Scientist: The target is a Toprim domain-containing protein: MTKEPRNLSEWIKELKKASREAVILVEGKNDKKALSKFSIKNVIDLSGKRYADVVDMLEGKWEKVILLFDLDTHGERINQKMKELLSSQGFLVDENFRNFLKKWNIIHIEEINGGKNS

The starting nanobody is: EVQLVESGGGLVQPGGSLRLSCAASGVISRIDYVGWFRQAPGKGREFVATHLSLGGRGRTNYADSVKGRFTISRDNAGNSVYLQMNSLRAEDTAVYYCLFDGGLGYVGEKDYKYWGQGTQVTVSS

Predicted structure:
């Protein structure tokens, strides 16, 4: 993240910039679809995939990975497992985008809508 | 129940070598990921070396501090993992733990991590 976003709109702009040099991992197809609405297409959903399959998909293609799993208990478990696995395999893991969503009380990635939905 | 038993630790002079072994005492039907981690007194547990199985191939990775000096290996049966440690330095002094990750493999499913009890490595003149 090249600068600290002040709101969700800036967060989306920074994520789009970062996705030019990193791949984004999300839990499911709805999360991927939500990001595609903002033309953020460098996204892999992990539904139906094994952890080892994810590493294989990234090997030789990406060095930097942005983790965007939901901020509930299930997503936190996936986040911790994926962070440990990818870091141990030499990938540069970015959790900062995910961590900022706590500030704006966004739990599920599919809830992101750029224009704020209160 | 699976238990991991580390062995091969001990006291060695700087520049020396040790070979750590870690053996599983039960049946682990599937292991995607094995590794060595270490913890020095008063510090957190840090990554040392890992081996990830990717179908018919494997991927190893090492902490920068041990690259070129340490080598992880695994027997073909998959129940033992080794760490060859060469050119040992005082800063390698730590308790070394092995990890076997025997989870179901699918993202979001419960995984089963097995940690050893640790073996002490002390590098001192």
């Amino acid at each position: 993240m090249t600068k600290e976003p002040r709101n969700l709109s800036e967060w989306i702009k920074e994520l789009k910039k970062a996705s030019r040099e990193a791949v984004i991992l999300v839990e499911g197809k709805n999360d991927k679809k939500a990001l595609s609405k903002f033309s953020i297409k460098n996204v892999i959903d992990l539904s139906g995939k094994r952890y080892a399959d994810v590493v294989d998909m990234l090997e030789g293609k990406w060095e930097k990975v942005i983790l965007l799993f939901d901020l509930d208990t299930h997503g936190e478990r996936i986040n911790q497992k994926m962070k440990e696995l990818l870091s141990s395999q030499g990938f540069l893991v970015d959790e900062n985008f995910r961590n900022f969503l706590k500030k704006w009380n966004i739990i599920h990635i599919e809830e992101i809508n750029g224009g704020k939905n209160s | 129940e699976v238990q991991l038993v580390e062995s091969g630790g001990g006291l060695v002079q700087p520049g020396g070598s040790l070979r750590l072994s870690c053996a599983a005492s039960g049946v682990i039907s599937r292991i995607d990921y094995v590794g060595w981690f270490r913890q020095a007194p008063g510090k957190g547990r840090e990554f040392v070396a890992t081996h990830l199985s990717l179908g018919g191939r494997g991927r190893t990775n090492y902490a920068d501090s041990v690259k070129g000096r340490f080598t992880i290996s695994r027997d073909n049966a998959g129940n033992s993992v080794y760490l060859q440690m060469n050119s040992l330095r005082a800063e390698d002094t730590a308790v070394y733990y092995c990890l076997f990750d025997g989870g179901l493999g699918y993202v979001g499913e419960k995984d089963y991590k097995y940690w050893g009890q640790g073996t002490q490595v002390t590098v001192s003149s």

Every structure and binding outcome here comes from a computer prediction, and none is measured.

What happens with R30D and V107W in the binder?

Colleague: That mutant is a poorer predicted binder than the start, which remains the baseline. Aspartate removes a CDR1 positive charge near target Arg50. In CDR3, Val107 rests against target Leu46, Tyr51 and Ile78, where tryptophan may be too bulky. The mutant has no reliable pose, and neither mutation can be blamed alone.

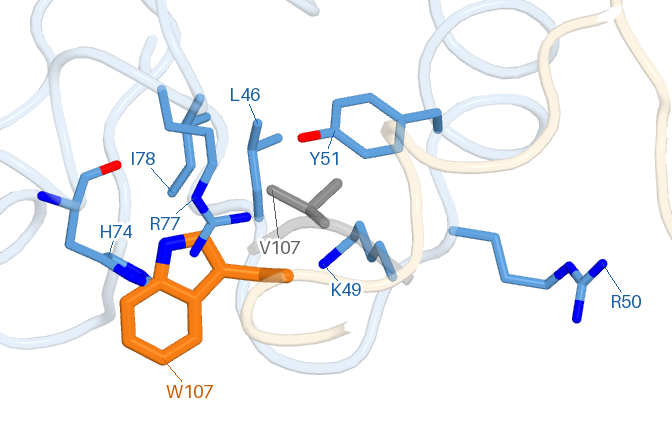
V107W on the baseline pose, with the old side chain gray, the new one orange, and target residues including Leu46, Tyr51 and Ile78 blue. Each close-up shows one of several predicted models, with close polar atoms joined by dashes; the text goes by what most predictions agree on, which may be fewer bonds.

Scientist: What about Y33F with D111E?

Colleague: It is a poorer predicted binder. Phenylalanine lacks the hydroxyl that CDR1's Tyr33 uses to hydrogen-bond to target Ser88. Glutamate keeps the charge of CDR3's Asp111, but its extra length might disturb the salt bridge to target Lys81. The new contacts are too uncertain to tell.

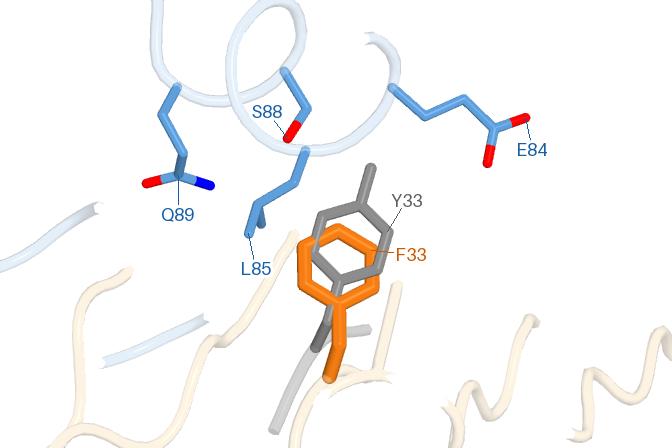
Y33F beside target Glu84, Leu85, Ser88 and Gln89.

Scientist: And G108P with D111S, both in CDR3?

Colleague: Together they make a poorer predicted binder, with no dependable placement. Serine cannot form the salt bridge to target Lys81. Binder Gly108 only grazes target Tyr51, His74, Arg77 and Ile78, but proline could restrict the loop's shape.

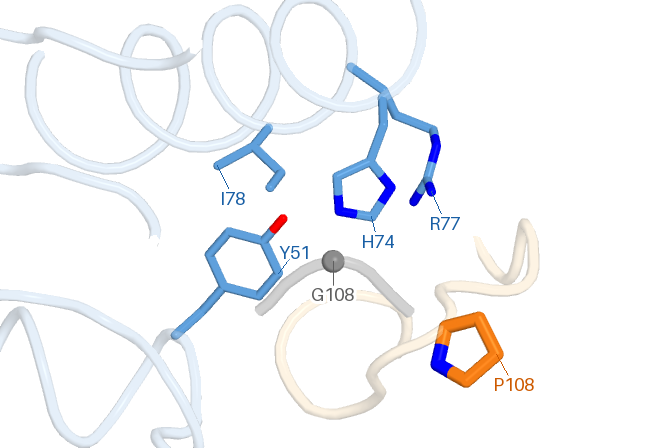
G108P on the baseline pose, near target Tyr51, His74, Arg77 and Ile78.

Scientist: How do L52Y and V107D fare?

Colleague: The result is a poorer predicted binder. CDR2's Leu52 lies against target Val55, Leu85 and Gln89, where tyrosine may crowd the fit. Binder Asp107 would put a charge against target Leu46, Tyr51 and Ile78, and burying an unpaired charge is usually costly. Without a trustworthy pose, both explanations are inferences.

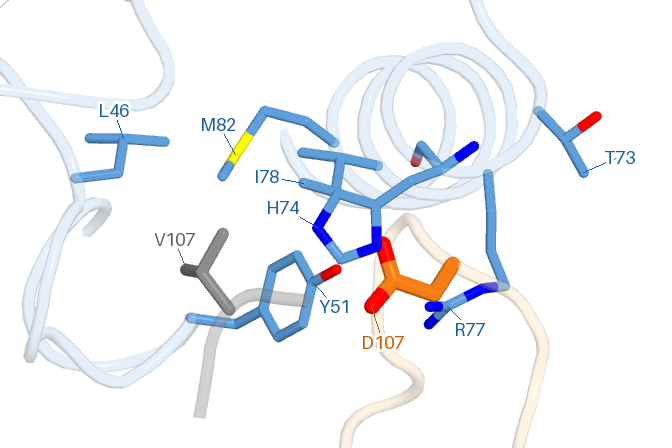
V107D on the baseline pose, near target Leu46, Tyr51 and Ile78.

Scientist: What do L54F and L104Y do?

Colleague: They give a better predicted binder, which becomes the baseline. CDR3's Leu104 only brushes target Arg50, whereas Tyr104 sits against target Tyr51, Lys81 and Leu85 and hydrogen-bonds to Glu84. In CDR2, Phe54 keeps leucine's contacts with target Ala52 and Val55 and adds Asp56. Either mutation could contribute.

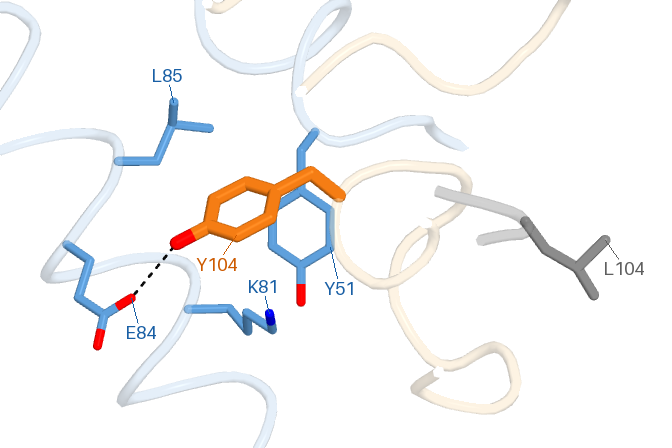
L104Y, with the old binder laid onto the new pose, beside target Tyr51, Lys81, Glu84 and Leu85.

Scientist: From there, what about F54I and Y104L?

Colleague: This is a poorer predicted binder, and its pose is unresolved. Both aromatic rings give way to branched side chains, which may fit less well against target Ala52, Val55 and Asp56 at one site and Tyr51, Lys81 and Leu85 at the other.

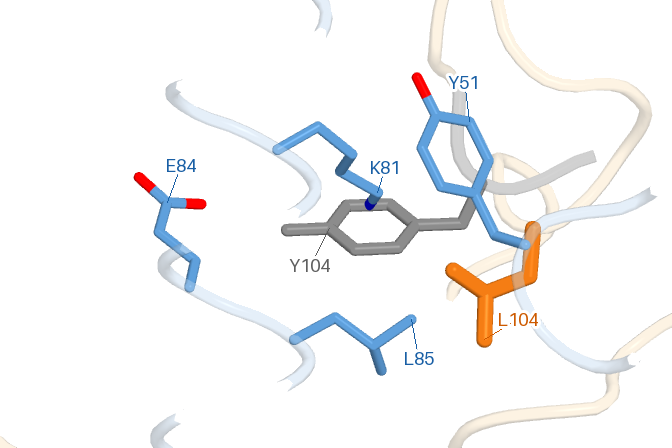
Y104L near target Tyr51, Lys81, Glu84 and Leu85.

Scientist: And Y104L alone?

Colleague: It too is a poorer predicted binder, so the binder's tyrosine matters even with Phe54 retained. No clear pose emerges, but leucine offers neither a broad ring for packing nor a hydroxyl for target Glu84.

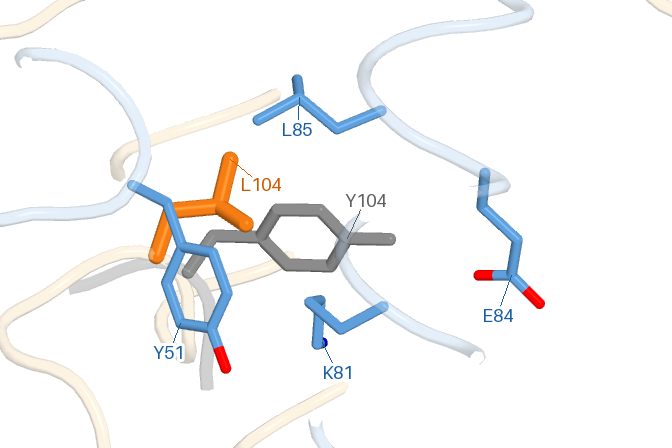
Y104L with target Tyr51, Lys81, Glu84 and Leu85.

Scientist: What does V107P do in CDR3?

Colleague: It makes a better predicted binder and joins the baseline. Proline keeps valine's packing against target Leu46, Tyr51 and Ile78, though the backbone hydrogen bond to Lys49 disappears. Its ring may hold the loop in a suitable shape, outweighing that loss. Elsewhere, binder Leu52, Arg59 and Tyr106 gain packing against target Gln89, Phe91 and Gly48, respectively, while Arg59 loses a salt bridge to target Glu59.

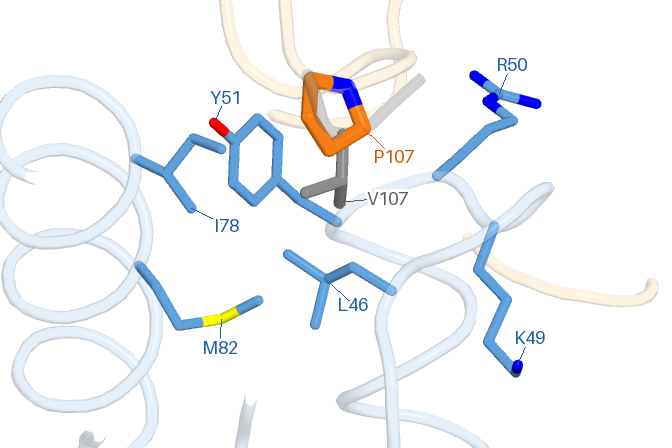
V107P among target Leu46, Lys49, Tyr51 and Ile78.

Scientist: How about Y104R and G105R in the same loop?

Colleague: That is a far poorer predicted binder, with no convincing pose. Binder Tyr104's ring is gone, and a long side chain replaces Gly105, whose backbone hydrogen-bonds to that of target Tyr51. Crowding is plausible, as is repulsion from target Arg50 and Lys81.

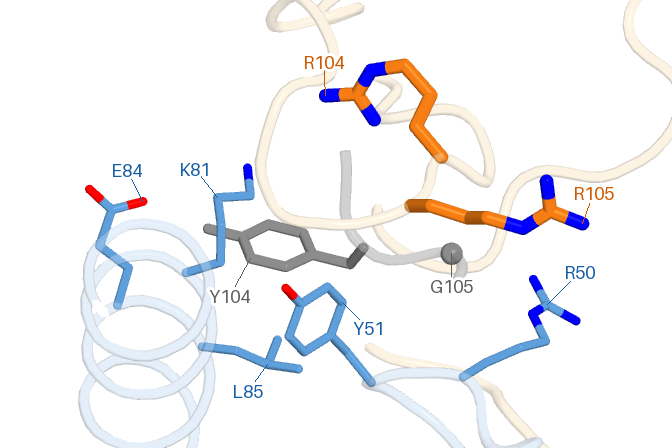
Y104R and G105R on the baseline pose, near target Arg50, Tyr51, Lys81 and Glu84.

Scientist: What about Y104L now that the binder carries Pro107?

Colleague: Here it gives a much poorer predicted binder. Leucine still touches target Tyr51 and Leu85, but loses the packing on Lys81 and the hydrogen bond to Glu84. Binder Asp32 and Leu52 also lose contacts with target Arg50 and Ala52, respectively. Tyrosine seems to suit this patch by covering its nonpolar surface while reaching a polar partner.

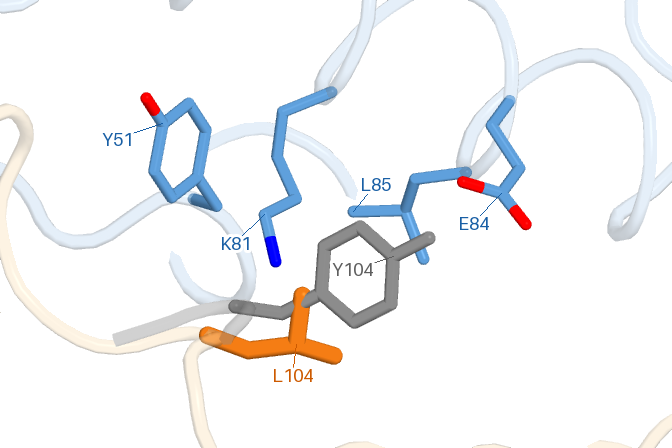
Y104L alongside target Tyr51, Lys81, Glu84 and Leu85.

Scientist: And D32W with G108T?

Colleague: The pair yields a poorer predicted binder. CDR1's Asp32 forms a salt bridge with target Arg50 and touches Ala52, while tryptophan merely leans on Arg50. In CDR3, Gly108 skims target His74, and threonine makes no lasting contact. The lost charge pairing may outweigh new backbone hydrogen bonds from binder Tyr104 and Pro107, though threonine could also be responsible.

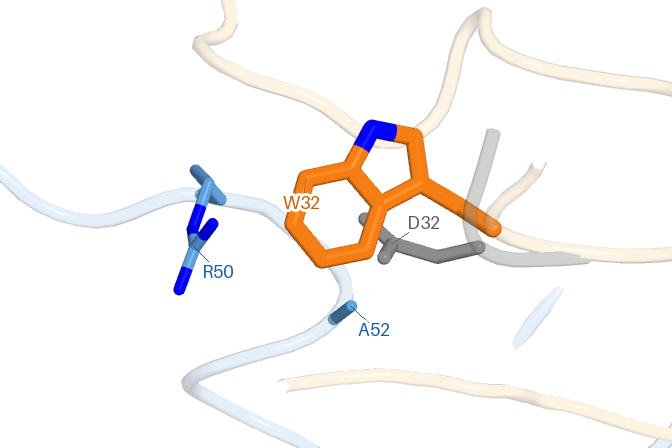
D32W beside target Arg50 and Ala52.

Scientist: What comes of S53A and G105A?

Colleague: A far poorer predicted binder, which cannot be placed reliably. CDR2's Ser53 hardly meets target Ala52, while CDR3's Gly105 bonds backbone to backbone with target Tyr51. Even a methyl group might obstruct that close approach, but the two mutations' effects cannot be separated.

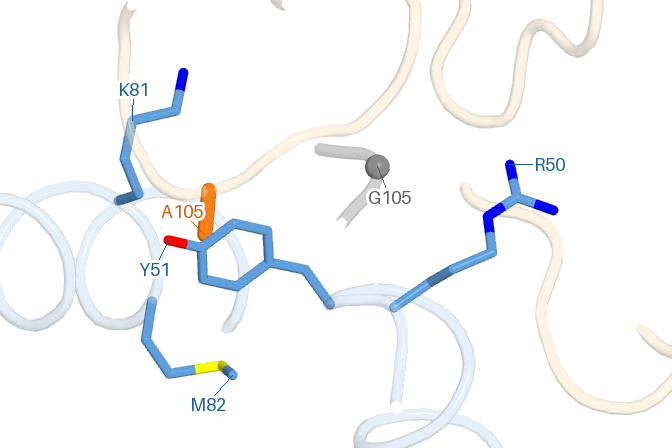
G105A on the baseline pose, near target Arg50, Tyr51, Lys81 and Met82.

Scientist: What about Y33I with P107G?

Colleague: This mutant is a much poorer predicted binder, and its pose is uncertain. Isoleucine cannot reproduce binder Tyr33's hydrogen bond to target Ser88 and may fit Leu85 differently. Glycine removes the ring that meets target Leu46, Tyr51 and Ile78, and probably loosens CDR3.

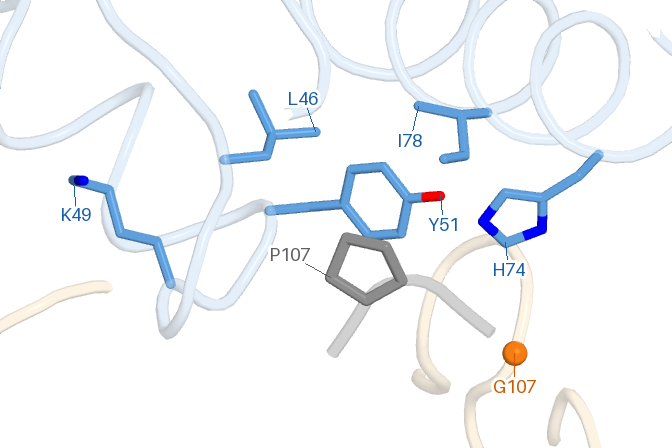
P107G on the baseline pose, near target Leu46, Tyr51 and Ile78.

Scientist: How does S53R in CDR2 fare?

Colleague: It is a poorer predicted binder. Serine's contact with target Ala52 is marginal, and arginine finds no steady partner, so local contacts explain little. The effect may be indirect: binder Leu52 loses target Ala52 and binder Asp111 loses its salt bridge to target Lys81, although binder Arg59 regains one with target Glu59.

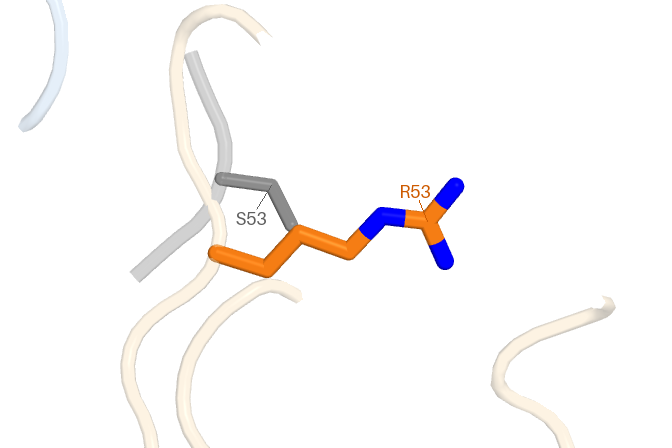
S53R, with no target residue close enough to be drawn.

Scientist: And F54G with G55R, also in CDR2?

Colleague: That mutant is a far better predicted binder, and both mutations are kept. In the baseline, binder Phe54 lies against target Ala52, Asp56 and Glu59, and binder Gly55 has no stable contact. Now Gly54 just grazes Ala52 and Asp56, while Arg55 makes a salt bridge with target Asp53 and a backbone hydrogen bond to Asp56. Binder Arg59 gains a salt bridge to target Glu59, though binder Arg57 loses its own to Asp56. Arginine suits this acidic stretch of helix, and glycine may let it approach, but neither can take sole credit.

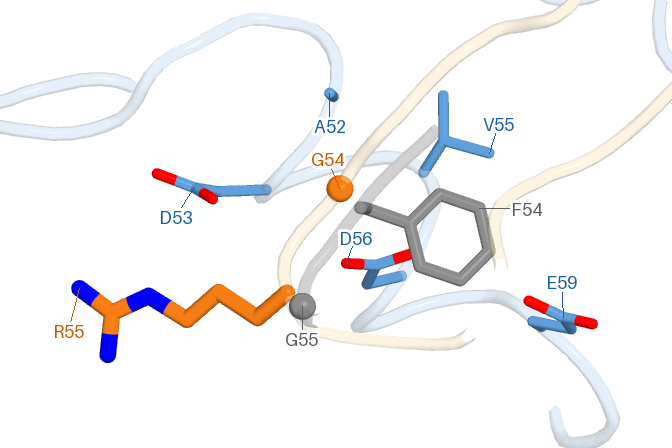
F54G and G55R facing target Ala52, Asp53, Val55, Asp56 and Glu59.

Scientist: Which design is best overall?

Colleague: The one carrying L54G, G55R, L104Y and V107P. It is a far better predicted binder than the start, with moderate confidence in the modelled interface. Its sequence is: EVQLVESGGGLVQPGGSLRLSCAASGVISRIDYVGWFRQAPGKGREFVATHLSGRGRGRTNYADSVKGRFTISRDNAGNSVYLQMNSLRAEDTAVYYCLFDGGYGYPGEKDYKYWGQGTQVTVSS

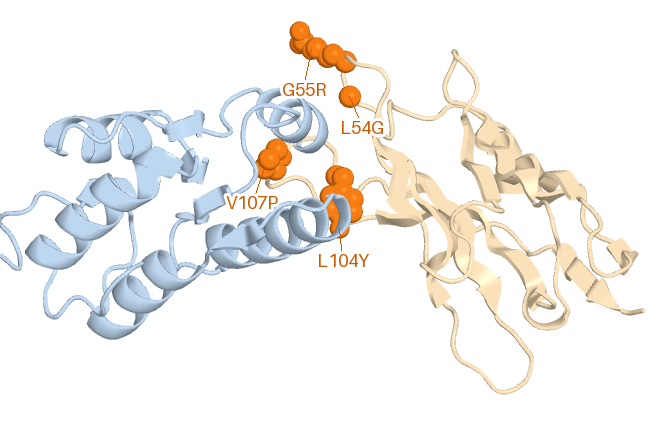
The whole final complex, with the target pale blue, the binder pale orange and side chains that differ from the start as orange spheres.

Scientist: So what does this target want from a binder?

Colleague: The predictions favor a CDR3 fitted closely around target Tyr51. The clearest preferences, each supported by a single mutation, are binder Tyr104, with its ring for packing and hydroxyl for target Glu84, and a compact, rigid Pro107 against target Leu46, Tyr51 and Ile78. Between them, binder Gly105 supplies a backbone hydrogen bond and Tyr106 covers target Gly48 to Arg50.

Around that core, they favor complementary charges: binder Asp32 and Asp111 for target Arg50 and Lys81, and binder Arg55 and Arg59 for target Asp53 and Glu59, with Gly54 accompanying Arg55. Binder Tyr33 and Leu52 provide nonpolar packing against target Leu85.

They argue against leucine at binder position 104 and arginine at 53. More tentatively, since the evidence comes from paired mutations, they disfavor a side chain at 105, bulk, charge or glycine at 107, replacing Tyr33, and removing the acids at 32 and 111.